Student: The target is a bacterial type II restriction endonuclease EcoO109IR domain-containing protein.

Target sequence: MSIDQENIINNDQIIEKAKIFFKDEIVQNHIKNTEKLVNLKEFQVNPFLDKYKANFLEGNDDAISIAKALAYPRILGTSINTIFGNQLQKFCNTTLEGFSSTTSGIDIEFIDKIDHRKKYCQIKAGPNTINKDDIITIKNHFKGIRNLARTNHLQVGMTDCVVGVFYGETYELSNHYKKIDEDYPVYIGKEFWYRLTGDVNFYSKITDAIGEVAKEVNSKELVNNVIEKLAQQISQQSFDEI

Starting minibinder sequence: SSFQEAIQAASKAFRQVRRAFYDGDQDEAARLFRRAVEDQGVSVDLVENFMNLFAEDPDERAFLERLIAAYR

Structure prediction before any mutation:
């Protein structure tokens, strides 16, 4: 079996594992979090703005329309990003287990398909998913690994310590990532996945595969139930007197 | 190896130039590219390879092509 045939098989396995991970972990948590939204208490209601949002979205502020204005941003917005971020370690340990690292503070190790050097990689979800304190933590982990390597007479340069960002585009990278990139490369989206897999189209392939998993979810019934239950509560609580 | 080092230097130059470009500072991007090529010996051909792989935005691509063209 050629090296190219082995890479194709390994990359197909990554795709299949990613689909299983999303089905078992992301979808299930997303459903669970969506089910909690049947309770109006889960929301900080603001009738002053919520009626505007309902009218903007639906052309009226009926209880159903207010329920949609409250629920939809929570169902499709930050909830999904939060679920993925919380499950990032598990994604690395399952989907990317072939790249697992035993080095403290490192999520994966891999041979970079562009420069053919071994990389020690900390993984982050997206281009705006770290804060100022993360800059310090990330750099300290890399300093520790480089100090340990030096003590053991191993060659680990600064450019061998990298941050991999699973989704996004270069122009979206926050200033926090730019601070890290001054010392340690930050690779995002297409470039990260290409360096990891050797397939320049892998980012598109894994993105499409994840989207296909969502088609298997009976989310319409779930979302309709949330909307109906919220609307009943809105009607009963006299959301406003008018 | 020397080849691995050349790739890493070109990768660094490409990232630095792109960062300056997206920050809106094309003059800084051009200075960074000239310094990388002229002072640090970065391979223009390797930077062009990175551009072909990763520079999908037409304005960024046109900018990088102009910088590269100055060195043939």
């Amino acid at each position: 079996m050629s090296i190219d045939q082995e890479n194709i098989i390994n990359n197909d396995q990554i795709i299949e594992k990613a689909k299983i991970f999303f089905k078992d972990e992301i979808v299930q948590n997303h459903i669970k979090n969506t089910e909690k939204l049947v309770n109006l208490k889960e929301f900080q209601v603001n009738p002053f703005l919520d009626k505007y949002k309902a009218n903007f979205l639906e052309g009226n502020d009926d209880a159903i329309s207010i329920a949609k204005a409250l629920a939809y941003p929570r169902i499709l917005g930050t909830s999904i990003n939060t679920i993925f971020g919380n499950q990032l370690q598990k994604f690395c340990n399952t989907t990317l287990e072939g790249f697992s690292s035993t080095t403290s503070g490192i999520d994966i190790e891999f041979i970079d398909k562009i420069d053919h050097r071994k990389k020690y990689c900390q993984i982050k979800a997206g281009p705006n998913t770290i804060n100022k304190d993360d800059i310090i933590t990330i750099k300290n982990h890399f300093k520790g690994i480089r100090n340990l390597a030096r003590t053991n007479h191993l060659q680990v340069g600064m450019t061998d310590c990298v941050v991999g960002v699973f989704y996004g585009e270069t122009y979206e990278l926050s200033n926090h990532y730019k601070k890290i990139d001054e010392d340690y490369p930050v690779y995002i989206g297409k470039e990260f996945w290409y360096r990891l897999t050797g397939d320049v189209n892998f980012y598109s392939k894994i993105t499409d595969a994840i989207g296909e998993v969502a088609k298997e979810v009976n989310s319409k019934e779930l979302v309709n139930n949330v909307i109906e239950k919220l609307a009943q509560q809105i009607s009963q609580q006299s959301f406003d007197e008018i | 190896s020397s080849f691995q080092e050349a790739i890493q230097a070109a990768s660094k130059a490409f990232r630095q130039v792109r960062r300056a470009f997206y920050d809106g500072d094309q003059d800084e991007a051009a200075r960074l590219f000239r310094r990388a090529v002229e002072d640090q010996g970065v391979s223009v051909d390797l930077v062009e390879n990175f551009m072909n792989l990763f520079a999908e935005d037409p304005d960024e691509r046109a900018f990088l092509e102009r910088l590269i063209a100055a060195y043939r």

Tutor: Every structure and every change in binding here is a computed prediction, not a measurement.

Student: What does p.Ile7Trp do to the binder in the first round?

Tutor: Predicted binding is far weaker. Ile7, on the binder's first helix, rests against the target's Ile114 and Asp115, whereas with tryptophan the model cannot place the binder reliably. The large indole ring may not fit a space that suits a compact, branched side chain. The starting sequence remains the working design.

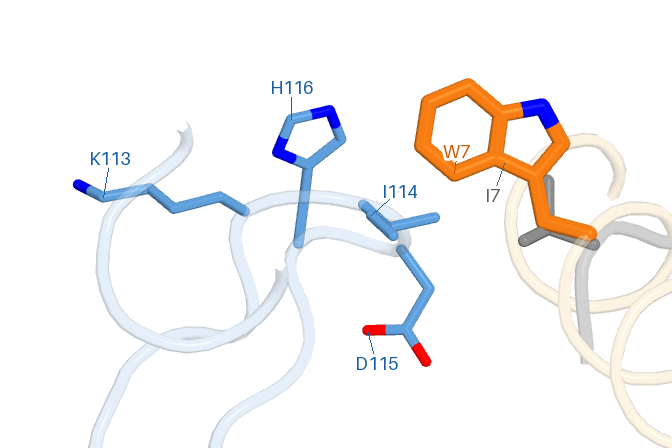
The p.Ile7Trp swap, with the old side chain in gray, the new in orange, and target residues Lys113, Ile114, Asp115 and His116 in blue. In every panel, a dashed line is a polar contact in that particular model; the text follows the consensus of the predictions, so the two can differ.

Student: How about p.Arg18Lys + p.Phe50Arg?

Tutor: That pair ranks far lower and is dropped. The binder's Arg18 lies against and hydrogen-bonds to target Thr170, while its Phe50, on the third helix, touches target Ile114. The variant has no dependable bound position. Lysine may fail to reproduce arginine's hydrogen bond, or a charge may be unwelcome beside the nonpolar Ile114, but the effects cannot be separated.

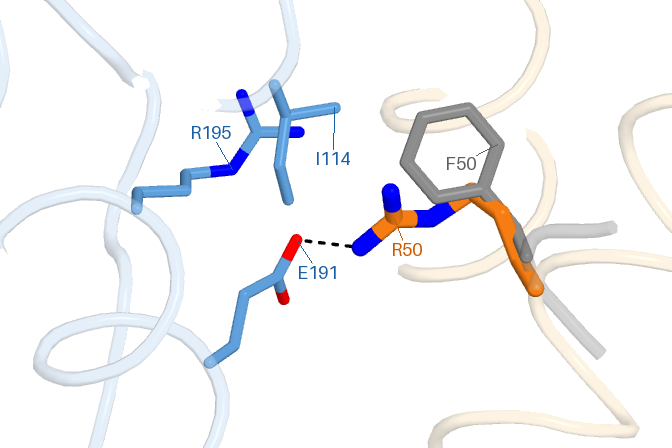
The p.Phe50Arg swap beside target Ile114, Glu191 and Arg195.

Student: What happens with p.Ser11Phe + p.Arg18Ser?

Tutor: Computed binding goes down sharply, so neither swap stays. Binder Ser11 normally hydrogen-bonds to target Arg195, and phenylalanine brings bulk without a hydroxyl. Serine at binder position 18 is probably too short to reach target Thr170. Either could explain why the model no longer settles on a complex.

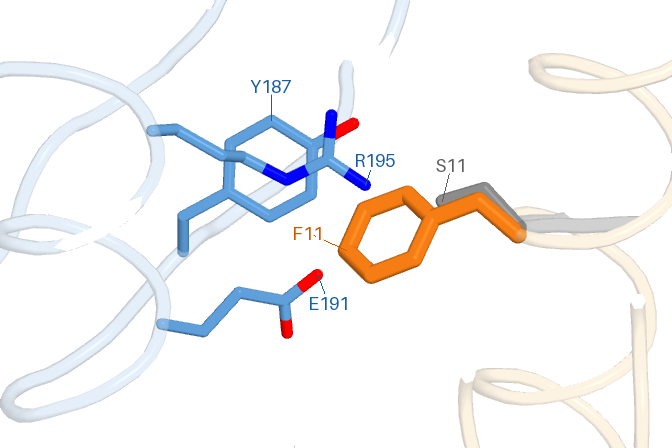
The p.Ser11Phe swap, overlaid on the earlier design's pose, with target Tyr187, Glu191 and Arg195.

Student: And p.Arg19Ala + p.Asp23Ile?

Tutor: This is expected to reduce affinity greatly, and the working design is unchanged. Both original binder residues meet target Lys178, Arg19 by lying alongside it and Asp23 through a salt bridge. With the replacements, the binder's placement becomes uncertain. Losing the charge pair is a plausible cause, although shortening residue 19 may matter too.

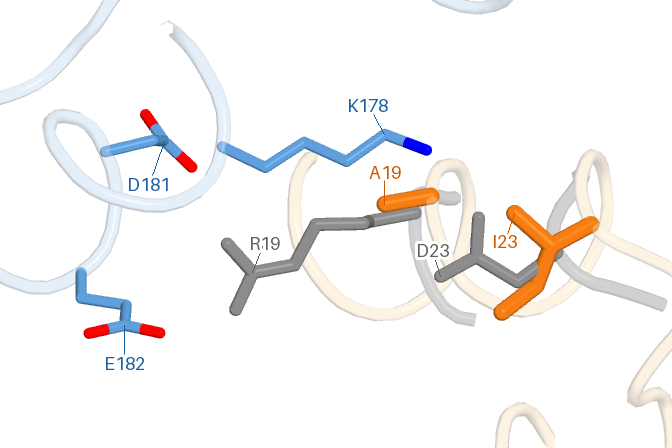
The p.Arg19Ala + p.Asp23Ile swaps with target Lys178, Asp181 and Glu182.

Student: Where does p.Ser11Tyr + p.Tyr22Val land?

Tutor: It is far less likely to bind, by the model, and is set aside. In the working design, Ser11 bonds to target Arg195 and Tyr22 leans on target Tyr171; the variant gives no trustworthy arrangement to compare. Tyrosine at 11 keeps a hydroxyl but holds it much farther out, while valine at 22 removes an aromatic ring. Either or both could be responsible.

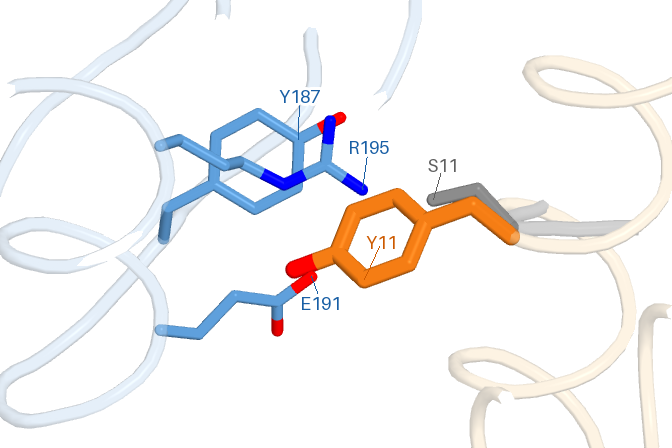
The p.Ser11Tyr swap, superimposed on the earlier design's pose, near target Tyr187, Glu191 and Arg195.

Student: What comes of p.Leu53Arg?

Tutor: It ranks much lower, so leucine stays. Binder Leu53, on the third helix, contacts target Tyr194 and makes a backbone hydrogen bond to target Lys190. Arginine keeps both, so the contacts don't explain the drop. Perhaps this spot suits a nonpolar side chain better than a charged one.

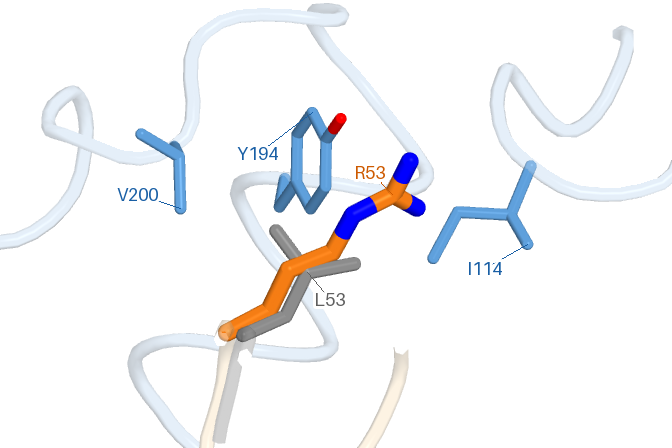
The p.Leu53Arg swap with target Ile114, Tyr194 and Val200.

Student: What about p.Gln16Phe?

Tutor: Predicted binding is stronger, and this becomes the working design. Gln16, on the binder's first helix, has no consistent contact with the target, but Phe16 settles against target Asp181. Even a charged residue has carbon atoms for a ring to lie against, so the gain may come from extra contact surface.

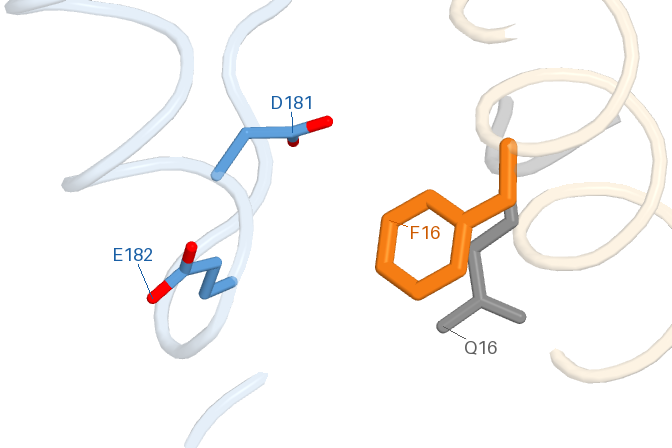
The p.Gln16Phe swap beside target Asp181 and Glu182.

Student: And p.Phe16Leu at that same position?

Tutor: Computed binding falls steeply, so Phe16 is retained. Where phenylalanine meets target Asp181, leucine leaves the model unsure how the binder sits. Being hydrophobic is apparently not enough, and a flat ring may fit where a branched chain does not. Still, the original glutamine allows a modelled complex, so the size of this loss is not fully explained.

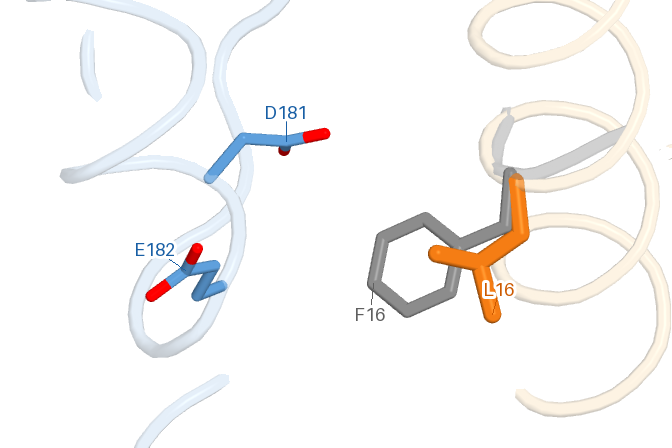
The p.Phe16Leu swap, overlaid on the earlier design's pose, with target Asp181 and Glu182.

Student: How does p.Arg15His fare?

Tutor: It is expected to reduce affinity severely and is not kept. Binder Arg15 forms a salt bridge with target Asp181 and stretches along target Pro185 and Tyr187. With histidine, no convincing bound arrangement emerges. Being shorter and mostly uncharged at neutral pH, histidine probably supplies neither the reach nor the charge this site favors.

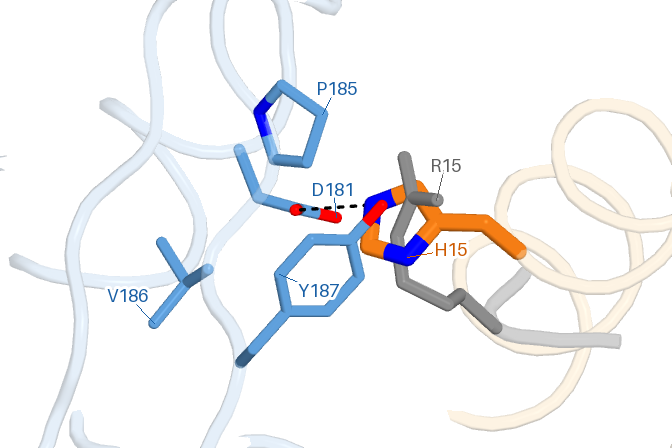
The p.Arg15His swap among target Asp181, Pro185, Val186 and Tyr187.

Student: What does the round with p.Phe3Arg + p.Lys12Arg show?

Tutor: Computed binding goes up greatly, and both swaps join Phe16 in the working design. Binder position 3 makes no lasting target contact with either residue. Lys12 makes none either, while Arg12 just grazes target Glu182. Positive charge reaching toward that acidic patch may help, but so faint a contact hardly explains so large a gain, and neither swap can be credited alone.

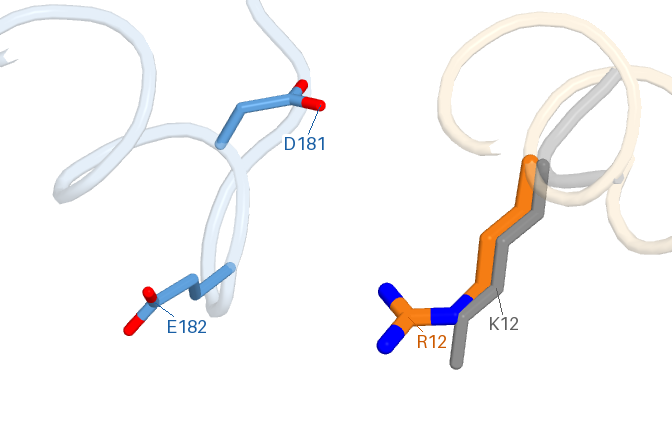
The p.Lys12Arg swap near target Asp181 and Glu182.

Student: What follows from p.Leu64Ala?

Tutor: Predicted binding is weaker, so Leu64 remains. Neither residue at this position, on the binder's fourth helix, keeps contact with the target, yet the interface shifts elsewhere. Binder Gln4 loses its hydrogen bond to the backbone of target Asp115 and its contact with target Arg117, which binder Gln8 now touches. Binder Arg15 leaves target Tyr187 and gains a bond to the backbone of target Asp181, and binder Glu56 comes near the similarly charged target Glu169. Leucine may support the binder's own fold, keeping its contact residues aligned.

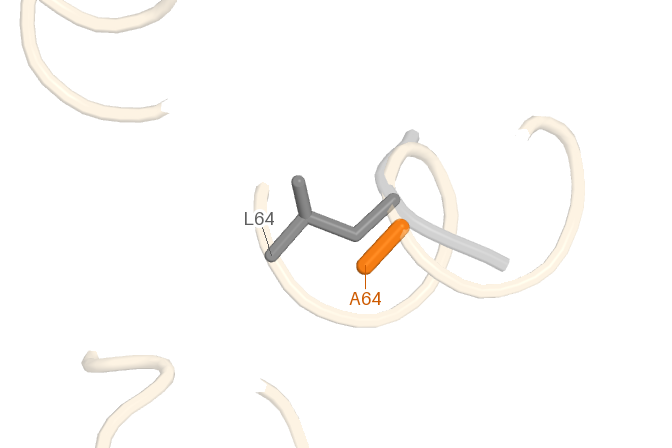
The p.Leu64Ala swap, with no target residue near enough to be drawn.

Student: What is the effect of p.Tyr22Thr?

Tutor: The variant ranks lower and is left behind. Binder Thr22 still touches target Tyr171, as Tyr22 does, so no partner is lost. A small, branched side chain probably covers that aromatic ring less well than another ring can.

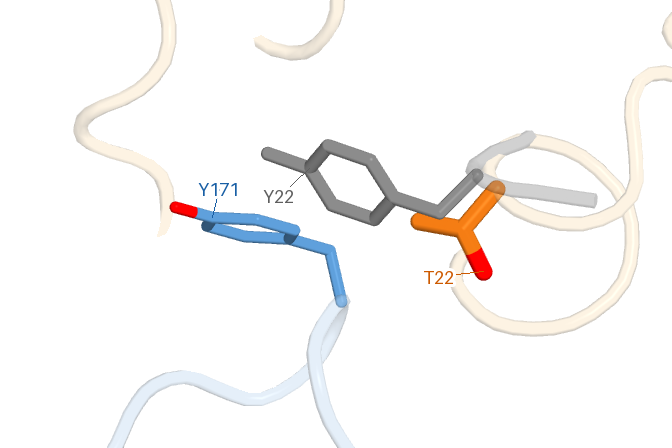
The p.Tyr22Thr swap beside target Tyr171.

Student: And p.Arg19Tyr?

Tutor: This swap is expected to enhance affinity, and it enters the working design. By now, binder Arg19 lies against target Asp181, forms a salt bridge with it and hydrogen-bonds to the backbone of target Val186. Tyr19 keeps touching Asp181, hydrogen-bonds to it, and also nestles against target Thr170, Leu173 and Lys178. The ring's broader fit plausibly outweighs the lost salt bridge.

Other contacts move too. Binder Arg12 gains a hydrogen bond to the backbone of target Glu182, and binder Arg15 presses against Asp181 while nearing the positive target Arg195. Binder Ile7 parts from target Ile114, and binder Gln8 from target Asp115.

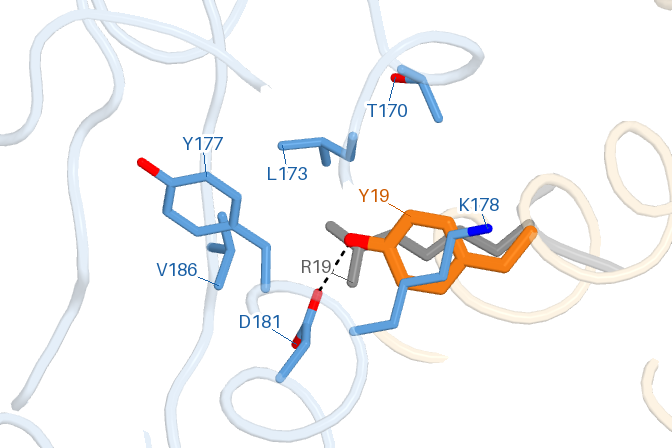
The p.Arg19Tyr swap among target Thr170, Leu173, Tyr177, Lys178, Asp181 and Val186.

Student: How does p.Tyr22Trp compare?

Tutor: Predicted binding is about the same, so tyrosine stays. Binder Trp22 rests on target Tyr171 just as Tyr22 does. The larger ring seems to be accommodated without adding anything useful.

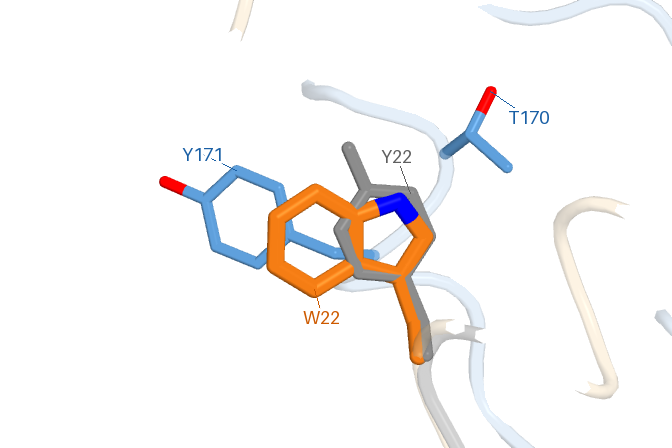
The p.Tyr22Trp swap with target Thr170 and Tyr171.

Student: And p.Tyr22Phe?

Tutor: It ranks roughly level, and the working design keeps Tyr22. Phenylalanine preserves the contact with target Tyr171 and also touches target Thr170. Since all three aromatic residues perform alike and threonine does worse, the ring appears to matter more than the hydroxyl.

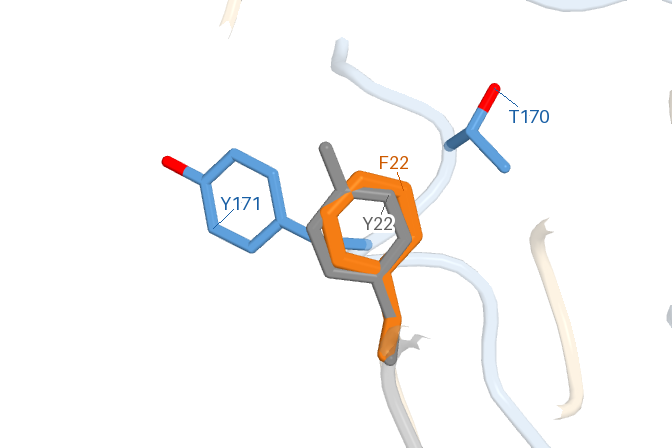
The p.Tyr22Phe swap next to target Thr170 and Tyr171.

Student: Which design comes out best overall?

Tutor: The one carrying p.Phe3Arg + p.Lys12Arg + p.Gln16Phe + p.Arg19Tyr. Its predicted binding is far stronger than the starting design's, and its interface is modelled with confidence.

Final sequence: SSRQEAIQAASRAFRFVRYAFYDGDQDEAARLFRRAVEDQGVSVDLVENFMNLFAEDPDERAFLERLIAAYR

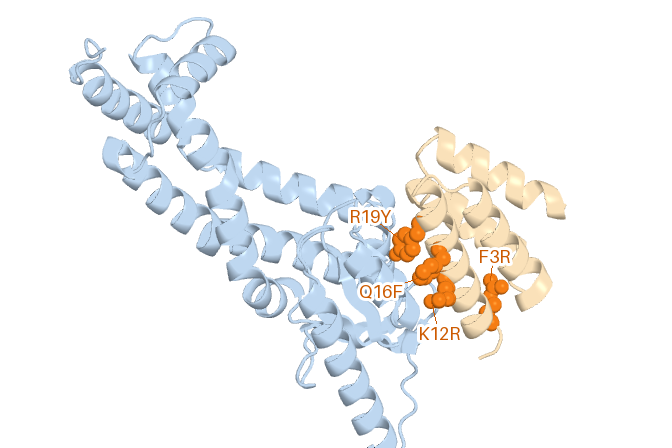
The whole final complex, with the target in pale blue, the binder in pale orange, and side chains that differ from the start as orange spheres.

Student: So what does this target want from a binder?

Tutor: The predictions favor an interface carried mainly by the binder's first helix. Around the target's acidic Asp181 and Glu182, they favor arginines at binder positions 12 and 15, phenylalanine at 16 and tyrosine at 19. Arg15 supplies the salt bridge, Arg12 bonds to the target backbone, and the rings add contact surface. Arg12's benefit, though, is seen only together with Arg3.

Binder position 22 does best with an aromatic ring against target Tyr171, and position 7 with isoleucine rather than bulky tryptophan. The binder's polar Ser11, Arg18 and Asp23 pair with target Arg195, Thr170 and Lys178, respectively, and look worth keeping, although each is changed only alongside another swap. Its Gln4 and Gln8 add hydrogen bonds but are untested.

On the binder's third helix, the favored design keeps nonpolar Phe50, Leu53 and Phe54 over the patch formed by target Ile114 and Tyr194, with binder Glu56 pairing with target Lys190. The predictions argue against histidine at binder position 15, leucine at 16, threonine at 22 and arginine at 53, and less certainly against large rings at 11 or arginine at 50. They also favor keeping the binder's Leu64, which seems to support the interface without being part of it.